The starting design is a nanobody modelled against a PadR-like family transcriptional regulator from Clostridium, or possibly one domain of it. It sits mainly along an acidic helix, held by CDR2 at one end and CDR3 farther along.

Target: MSIKDFIPMSETAYYILLSLTEERHGYAVMQYVSKLTNERINLGPGTLYGTLSKLEKTDLVMITKQENKRKYYKITEQGEEVLEAEIQRIEELYTNGREVFSNGRK

Starting nanobody: QVQLVETGGGLVQAGGSLRLSCAASGNISSIFSMGWFRQAPGKQRELVAAIGRLGATRYADSVKGRFTISRDNTKGSVYLQMNSLKPEDTAVYYCAARVRLNYPDYEQYWGRGTQVTVSS

Numbering is sequential along each chain, with no antibody scheme applied. The backbone of CDR2 hydrogen-bonds to target Glu80, while the binder's Arg58 and Arg98 form salt bridges with target Glu77 and Glu81. All structures and outcomes here are computed, with each replacement judged by how a modelled interface responds, and nothing is measured. Each mutant is built from and compared with the best design so far, the incumbent.

What does L101I do in CDR3? Predicted affinity holds level, and the incumbent stays. Leu101 only grazes target Gln88, and isoleucine finds no lasting partner, so there seems to be little at stake in this exchange.

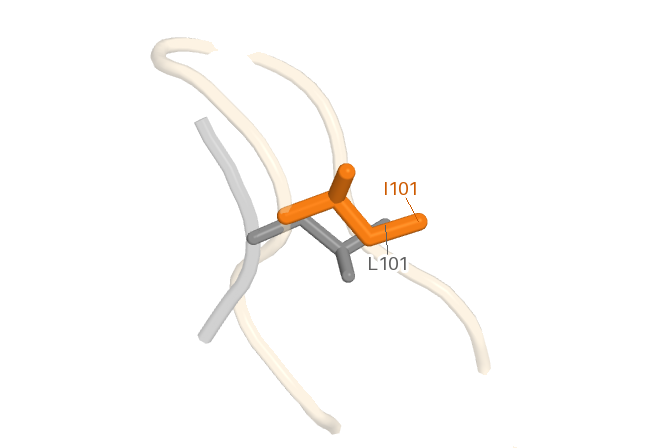
L101I has no target residue near enough to draw; close-ups show the old side chain in gray, the new in orange and target residues in blue. In every panel, a dashed line is a polar contact in that particular model; some don't hold up in repeat predictions, and the text doesn't count them.

How does G52N fare in CDR2? Predicted affinity falls. Gly52 lies at the fringe of target Glu77 and Glu80, and with asparagine the binder cannot be placed reliably. The loop may need glycine's small size or backbone freedom here.

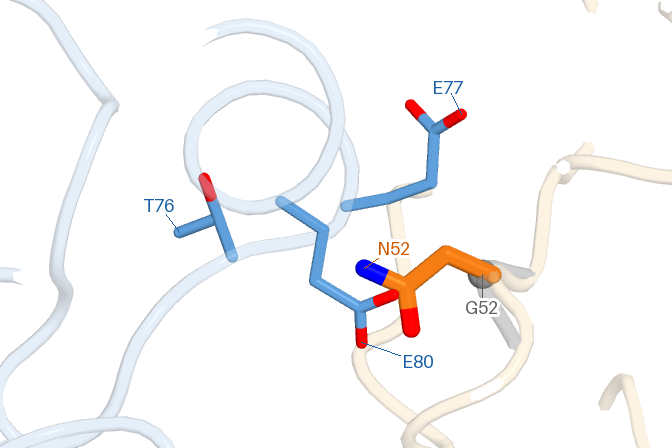
G52N, laid onto the earlier pose, with target Thr76, Glu77 and Glu80.

What comes of T57V? Predicted affinity is essentially unchanged, so threonine stays. It brushes target Thr76 and Glu77, while the similarly shaped valine brushes only Glu77. Hydrogen bonds from binder Ser33 to target Glu81 and binder Arg58 to target Gln78 disappear at no evident net cost.

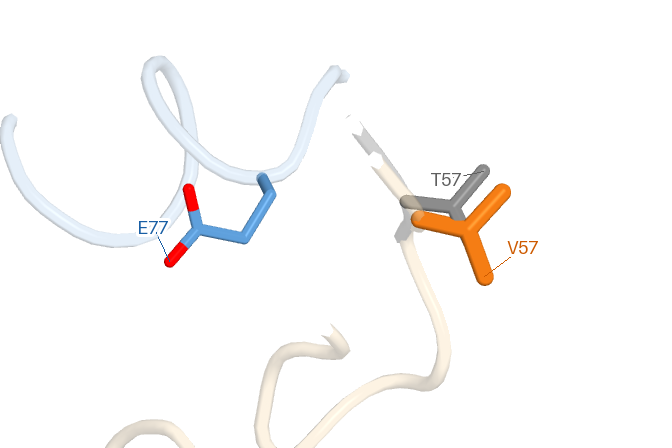
T57V beside target Glu77.

What happens with R58Y? The mutant falls in predicted affinity. Arg58 makes a salt bridge with target Glu77 and a hydrogen bond to Gln78, whereas the tyrosine version has no dependable pose. Removing a positive charge from this acidic patch is the likely cause.

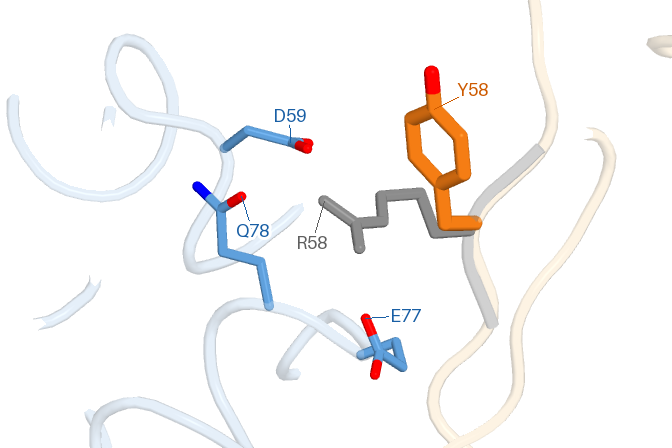
R58Y, laid onto the earlier pose, with target Asp59, Glu77 and Gln78.

Does Y103H make a difference in CDR3? Predicted affinity stays about where it was, and tyrosine is retained. Tyr103 rests against target Ile7, Ala85 and Arg89, and histidine against Gln88 and Arg89. Binder Arg98 also stops packing on target Glu81. The smaller ring appears to be an adequate substitute.

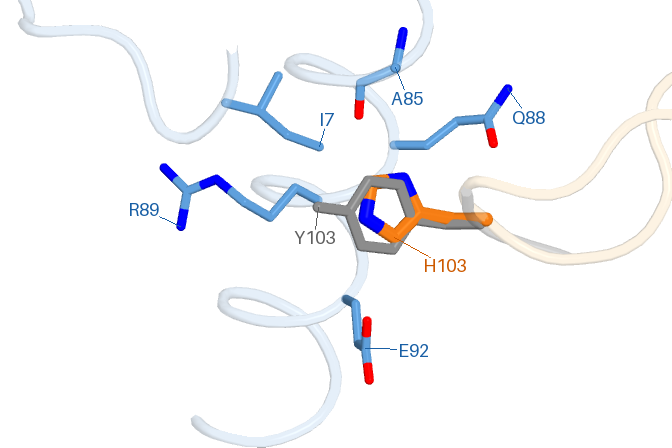
Y103H among target Ile7, Ala85, Gln88, Arg89 and Glu92.

What is the effect of L54G? Predicted affinity falls. Leu54 packs against target Thr21 and Glu80 and hydrogen-bonds to Glu80 through its backbone. With glycine the placement becomes uncertain, suggesting that the side chain helps seat CDR2.

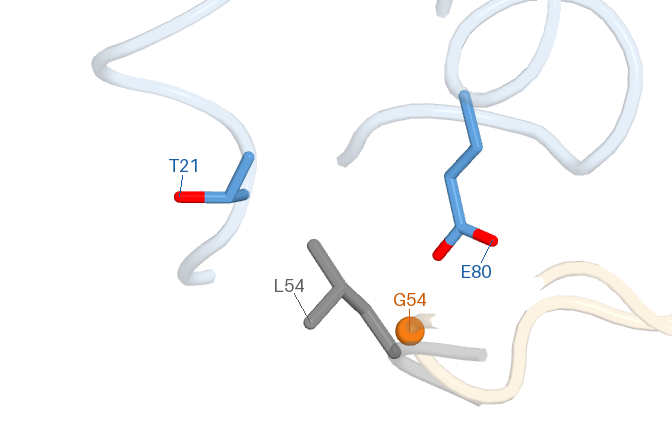
L54G near target Thr21 and Glu80.

How does T57A turn out? It brings a fall in predicted affinity. Threonine has only glancing contact with target Thr76 and Glu77, yet the alanine mutant yields no trustworthy pose. The contacts do not explain this.

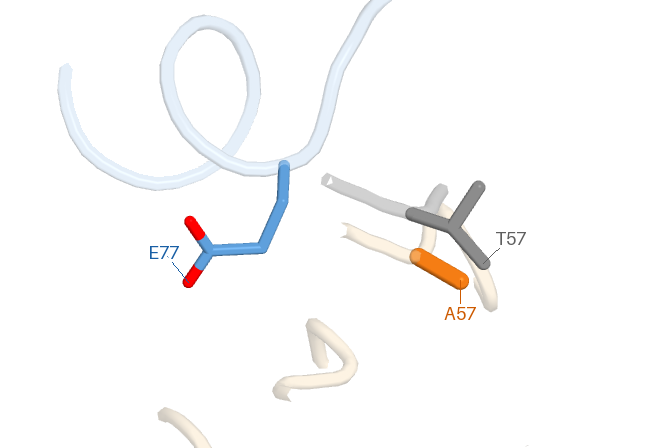
T57A beside target Glu77.

What follows from A50K? Predicted affinity rises, and this mutant becomes the incumbent. Lysine keeps alanine's packing against target Glu77 and adds a salt bridge to Glu81, a charge pairing that probably accounts for the gain. It outweighs some losses: binder Phe32 leaves target Glu81, and binder Ser33 gives up its hydrogen bond to Glu77. Binder Ala56 trades contact with target Ile75 for Glu77.

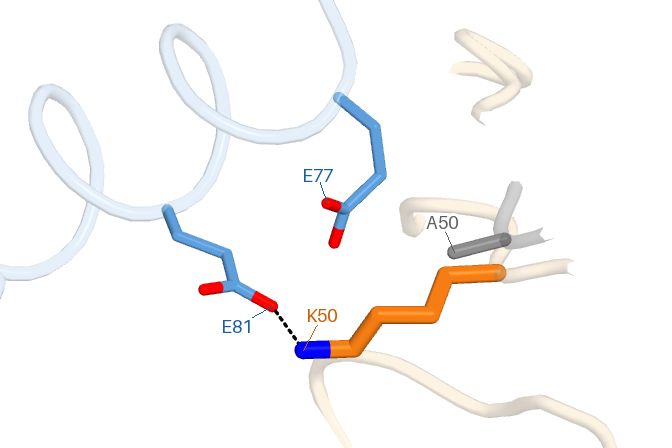
A50K with target Glu77 and Glu81.

With Lys50 in place, what does R53H do? Predicted affinity falls. Both residues hydrogen-bond to target Glu80 through the backbone, so the direct contacts offer no explanation. Arginine's charge may help at longer range on this acidic surface, where histidine would be mostly neutral.

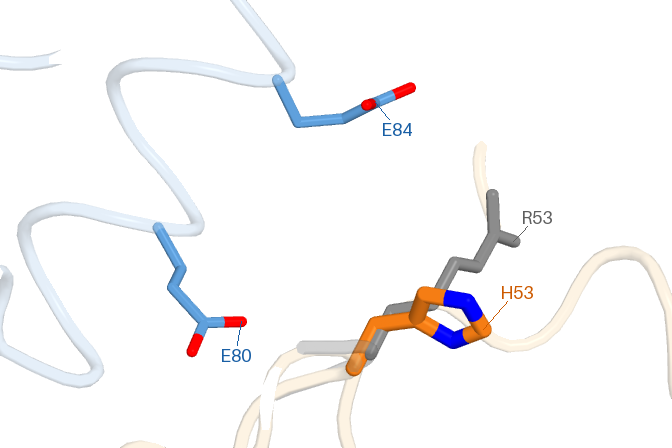
R53H near target Glu80 and Glu84.

Where does Y103R lead? Predicted affinity is about the same, and the incumbent stands. Tyrosine's packing on target Gln88 and Arg89 gives way to a backbone hydrogen bond to Gln88. Binder Arg100 gains a salt bridge with target Glu91, and binder Tyr106 packs on target Ala85 and hydrogen-bonds to its backbone. Binder Gly55 loses its bond to target Glu80. The gains and losses seem to cancel.

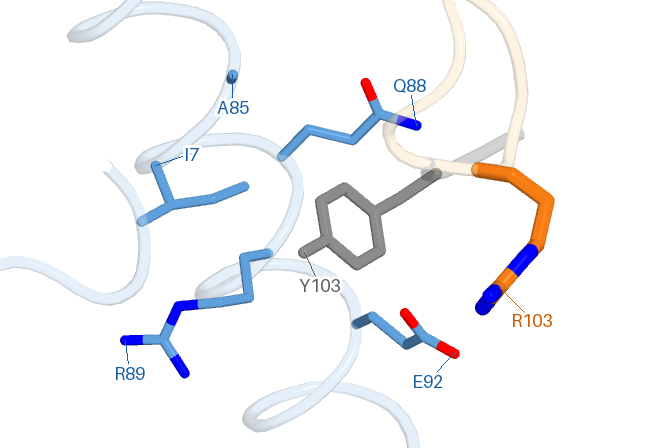
Y103R among target Ile7, Ala85, Gln88, Arg89 and Glu92.

What about Y103S? Here predicted affinity falls. Serine still touches target Gln88, but replaces tyrosine's packing on Arg89 with a hydrogen bond to that residue's backbone. Binder Arg58 gains a salt bridge to target Asp59, while binder Gly55 again lets go of Glu80. Since histidine and arginine are tolerated, serine may simply be too small.

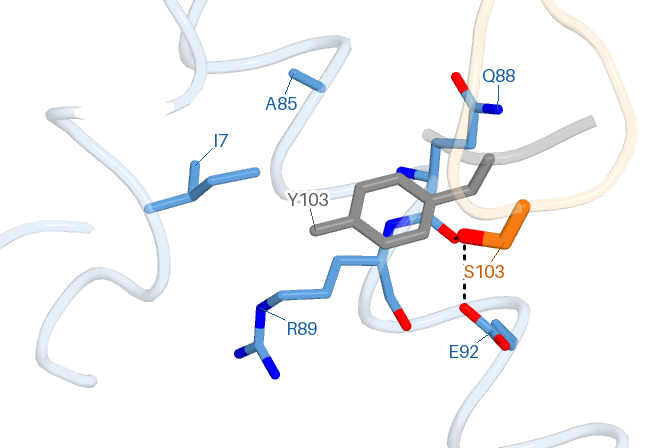
Y103S among target Ile7, Ala85, Gln88, Arg89 and Glu92.

How does the design respond to A56Q? Predicted affinity falls sharply. Ala56 nestles against target Thr76, Glu77 and Glu80, with its backbone bonded to Glu80. Glutamine leaves the binding geometry unresolved, probably because the space is too tight for it.

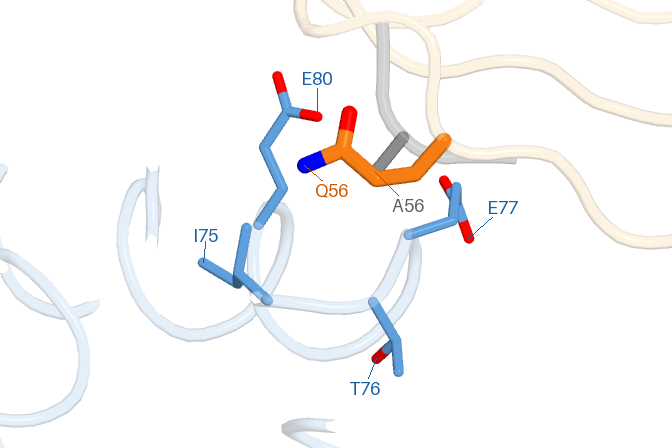
A56Q with target Ile75, Thr76, Glu77 and Glu80.

What does L54F bring? Predicted affinity rises, making this the new incumbent. Phenylalanine preserves leucine's packing on target Thr21 and Glu80 and the backbone bond to Glu80, and adds a backbone hydrogen bond to Lys74 in a target strand. Binder Arg58 now also packs on target Glu77, and binder Tyr103 on target Glu92. The broader side chain may settle the loop more snugly.

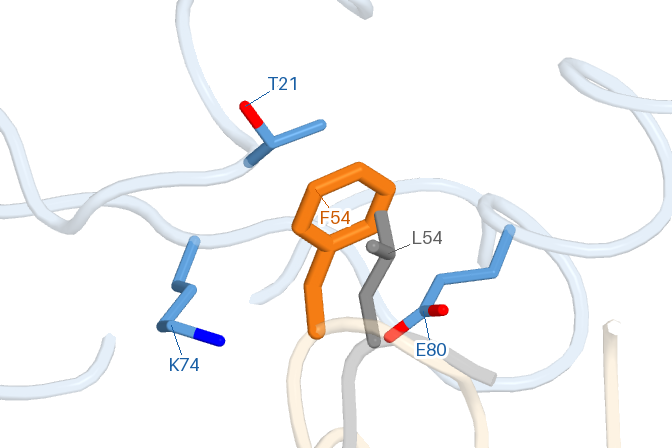
L54F with target Thr21, Lys74 and Glu80.

What does T57A do alongside Lys50 and Phe54? Predicted affinity rises, and Ala57 joins the incumbent. Threonine and alanine both merely skim target Glu77, so contacts do not account for it. The same replacement lowered predicted affinity in the starting design. Its effect evidently depends on the surroundings, though the roles of Lys50 and Phe54 cannot be separated.

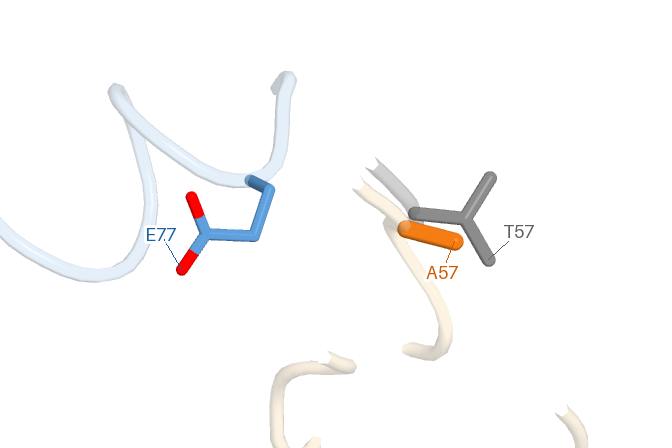
T57A, in the design carrying Lys50 and Phe54, beside target Glu77.

What is the result of A56Y? A steep fall in predicted affinity follows. Alanine's close fit against target Thr76, Glu77 and Glu80 is replaced by no convincing arrangement at all. Tyrosine and glutamine differ in chemistry but both exceed alanine in size, which points to crowding.

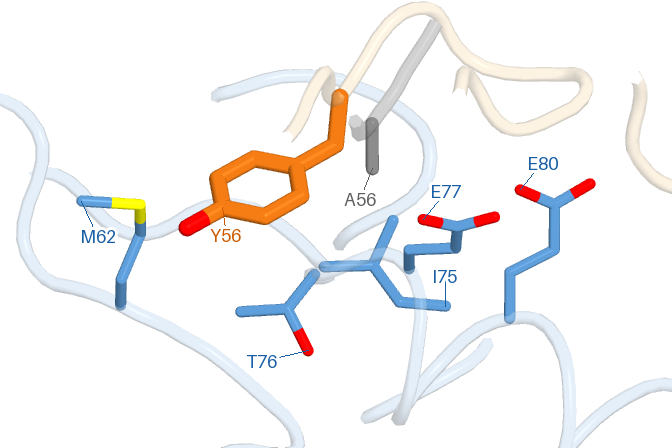
A56Y with target Met62, Ile75, Thr76, Glu77 and Glu80.

How does E107Y play out in CDR3? Predicted affinity falls a long way. Neither residue keeps in contact with the target, but other parts shift. Binder Leu101 comes to rest on target Glu81, Glu84 and Ala85, while binder Arg100 leaves target Gln88, Tyr103 leaves target Ile7, and Gly55 loses its bond to target Glu80. Glu107 may help maintain the shape of CDR3.

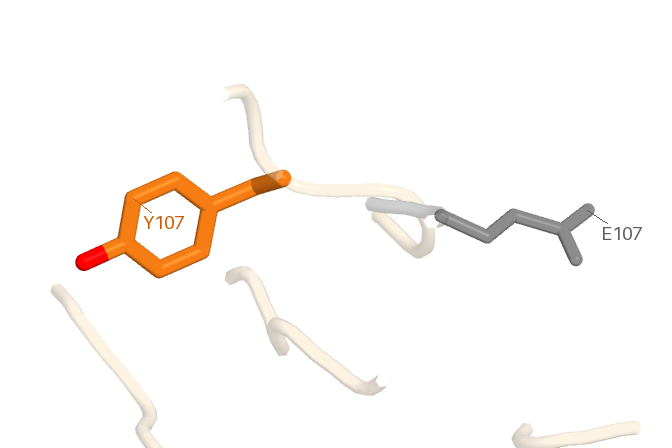
E107Y, with the old binder laid onto the new pose and no target residue near enough to draw.

What happens under F54S? There is a large fall in predicted affinity. Serine retains contact with target Thr21 and the backbone bonds to Lys74 and Glu80, and swaps packing on Glu80 for a hydrogen bond. However, binder Gly55 and Ala56 lose their backbone bonds to Glu80, and Ala56 its packing there too. As with glycine, a small residue seems unable to hold the loop in place.

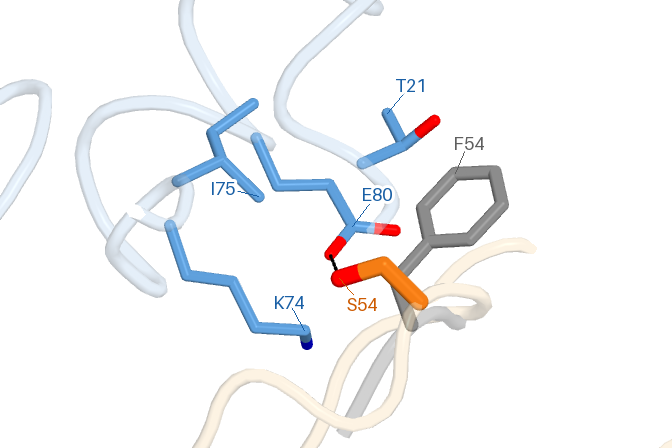
F54S with target Thr21, Lys74, Ile75 and Glu80.

What does Y103T do? Predicted affinity falls. Tyrosine now spans target Ile7, Gln88, Arg89 and Glu92, whereas threonine makes only a backbone hydrogen bond to Gln88. Together with serine, this suggests that short side chains suit the position poorly.

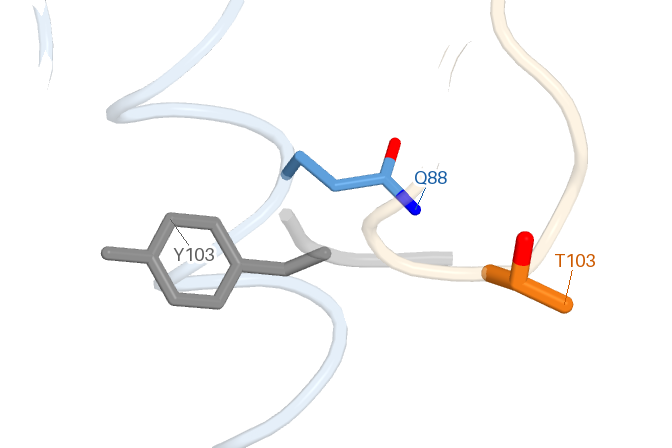
Y103T with target Gln88, the old binder laid onto the new pose.

The best design overall is A50K+L54F+T57A. Its predicted affinity is far above that of the start, although the modelled interface carries only moderate confidence.

Final nanobody: QVQLVETGGGLVQAGGSLRLSCAASGNISSIFSMGWFRQAPGKQRELVAKIGRFGAARYADSVKGRFTISRDNTKGSVYLQMNSLKPEDTAVYYCAARVRLNYPDYEQYWGRGTQVTVSS

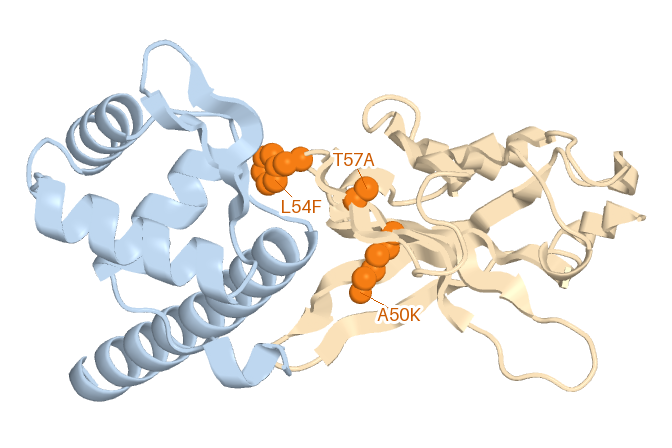
The final complex, with the target in pale blue, the binder in pale orange and side chains that differ from the start as orange spheres.

For this target, the predictions favor positive charge facing the acidic helix. Binder Lys50 and Arg98 pair with target Glu81, Arg58 pairs with target Asp59 and Glu77, and arginine is preferred to histidine at binder position 53. They also favor a CDR2 whose backbone, from Arg53 to Ala56, can hydrogen-bond to target Glu80. That appears to call for a large hydrophobic side chain at 54, with phenylalanine the best tried, and small residues at 52 and 56. Alanine at 57 is favored only in the later background.

In CDR3, the modelled interface gathers around target Gln88, and binder position 103 does best with a ring or a long side chain, such as tyrosine, histidine or arginine. The predictions argue against enlarging binder positions 52 or 56, shrinking 54, putting serine or threonine at 103, or giving up the arginines at 53 and 58. They also favor keeping Glu107 over tyrosine, even though it has no steady contact with the target.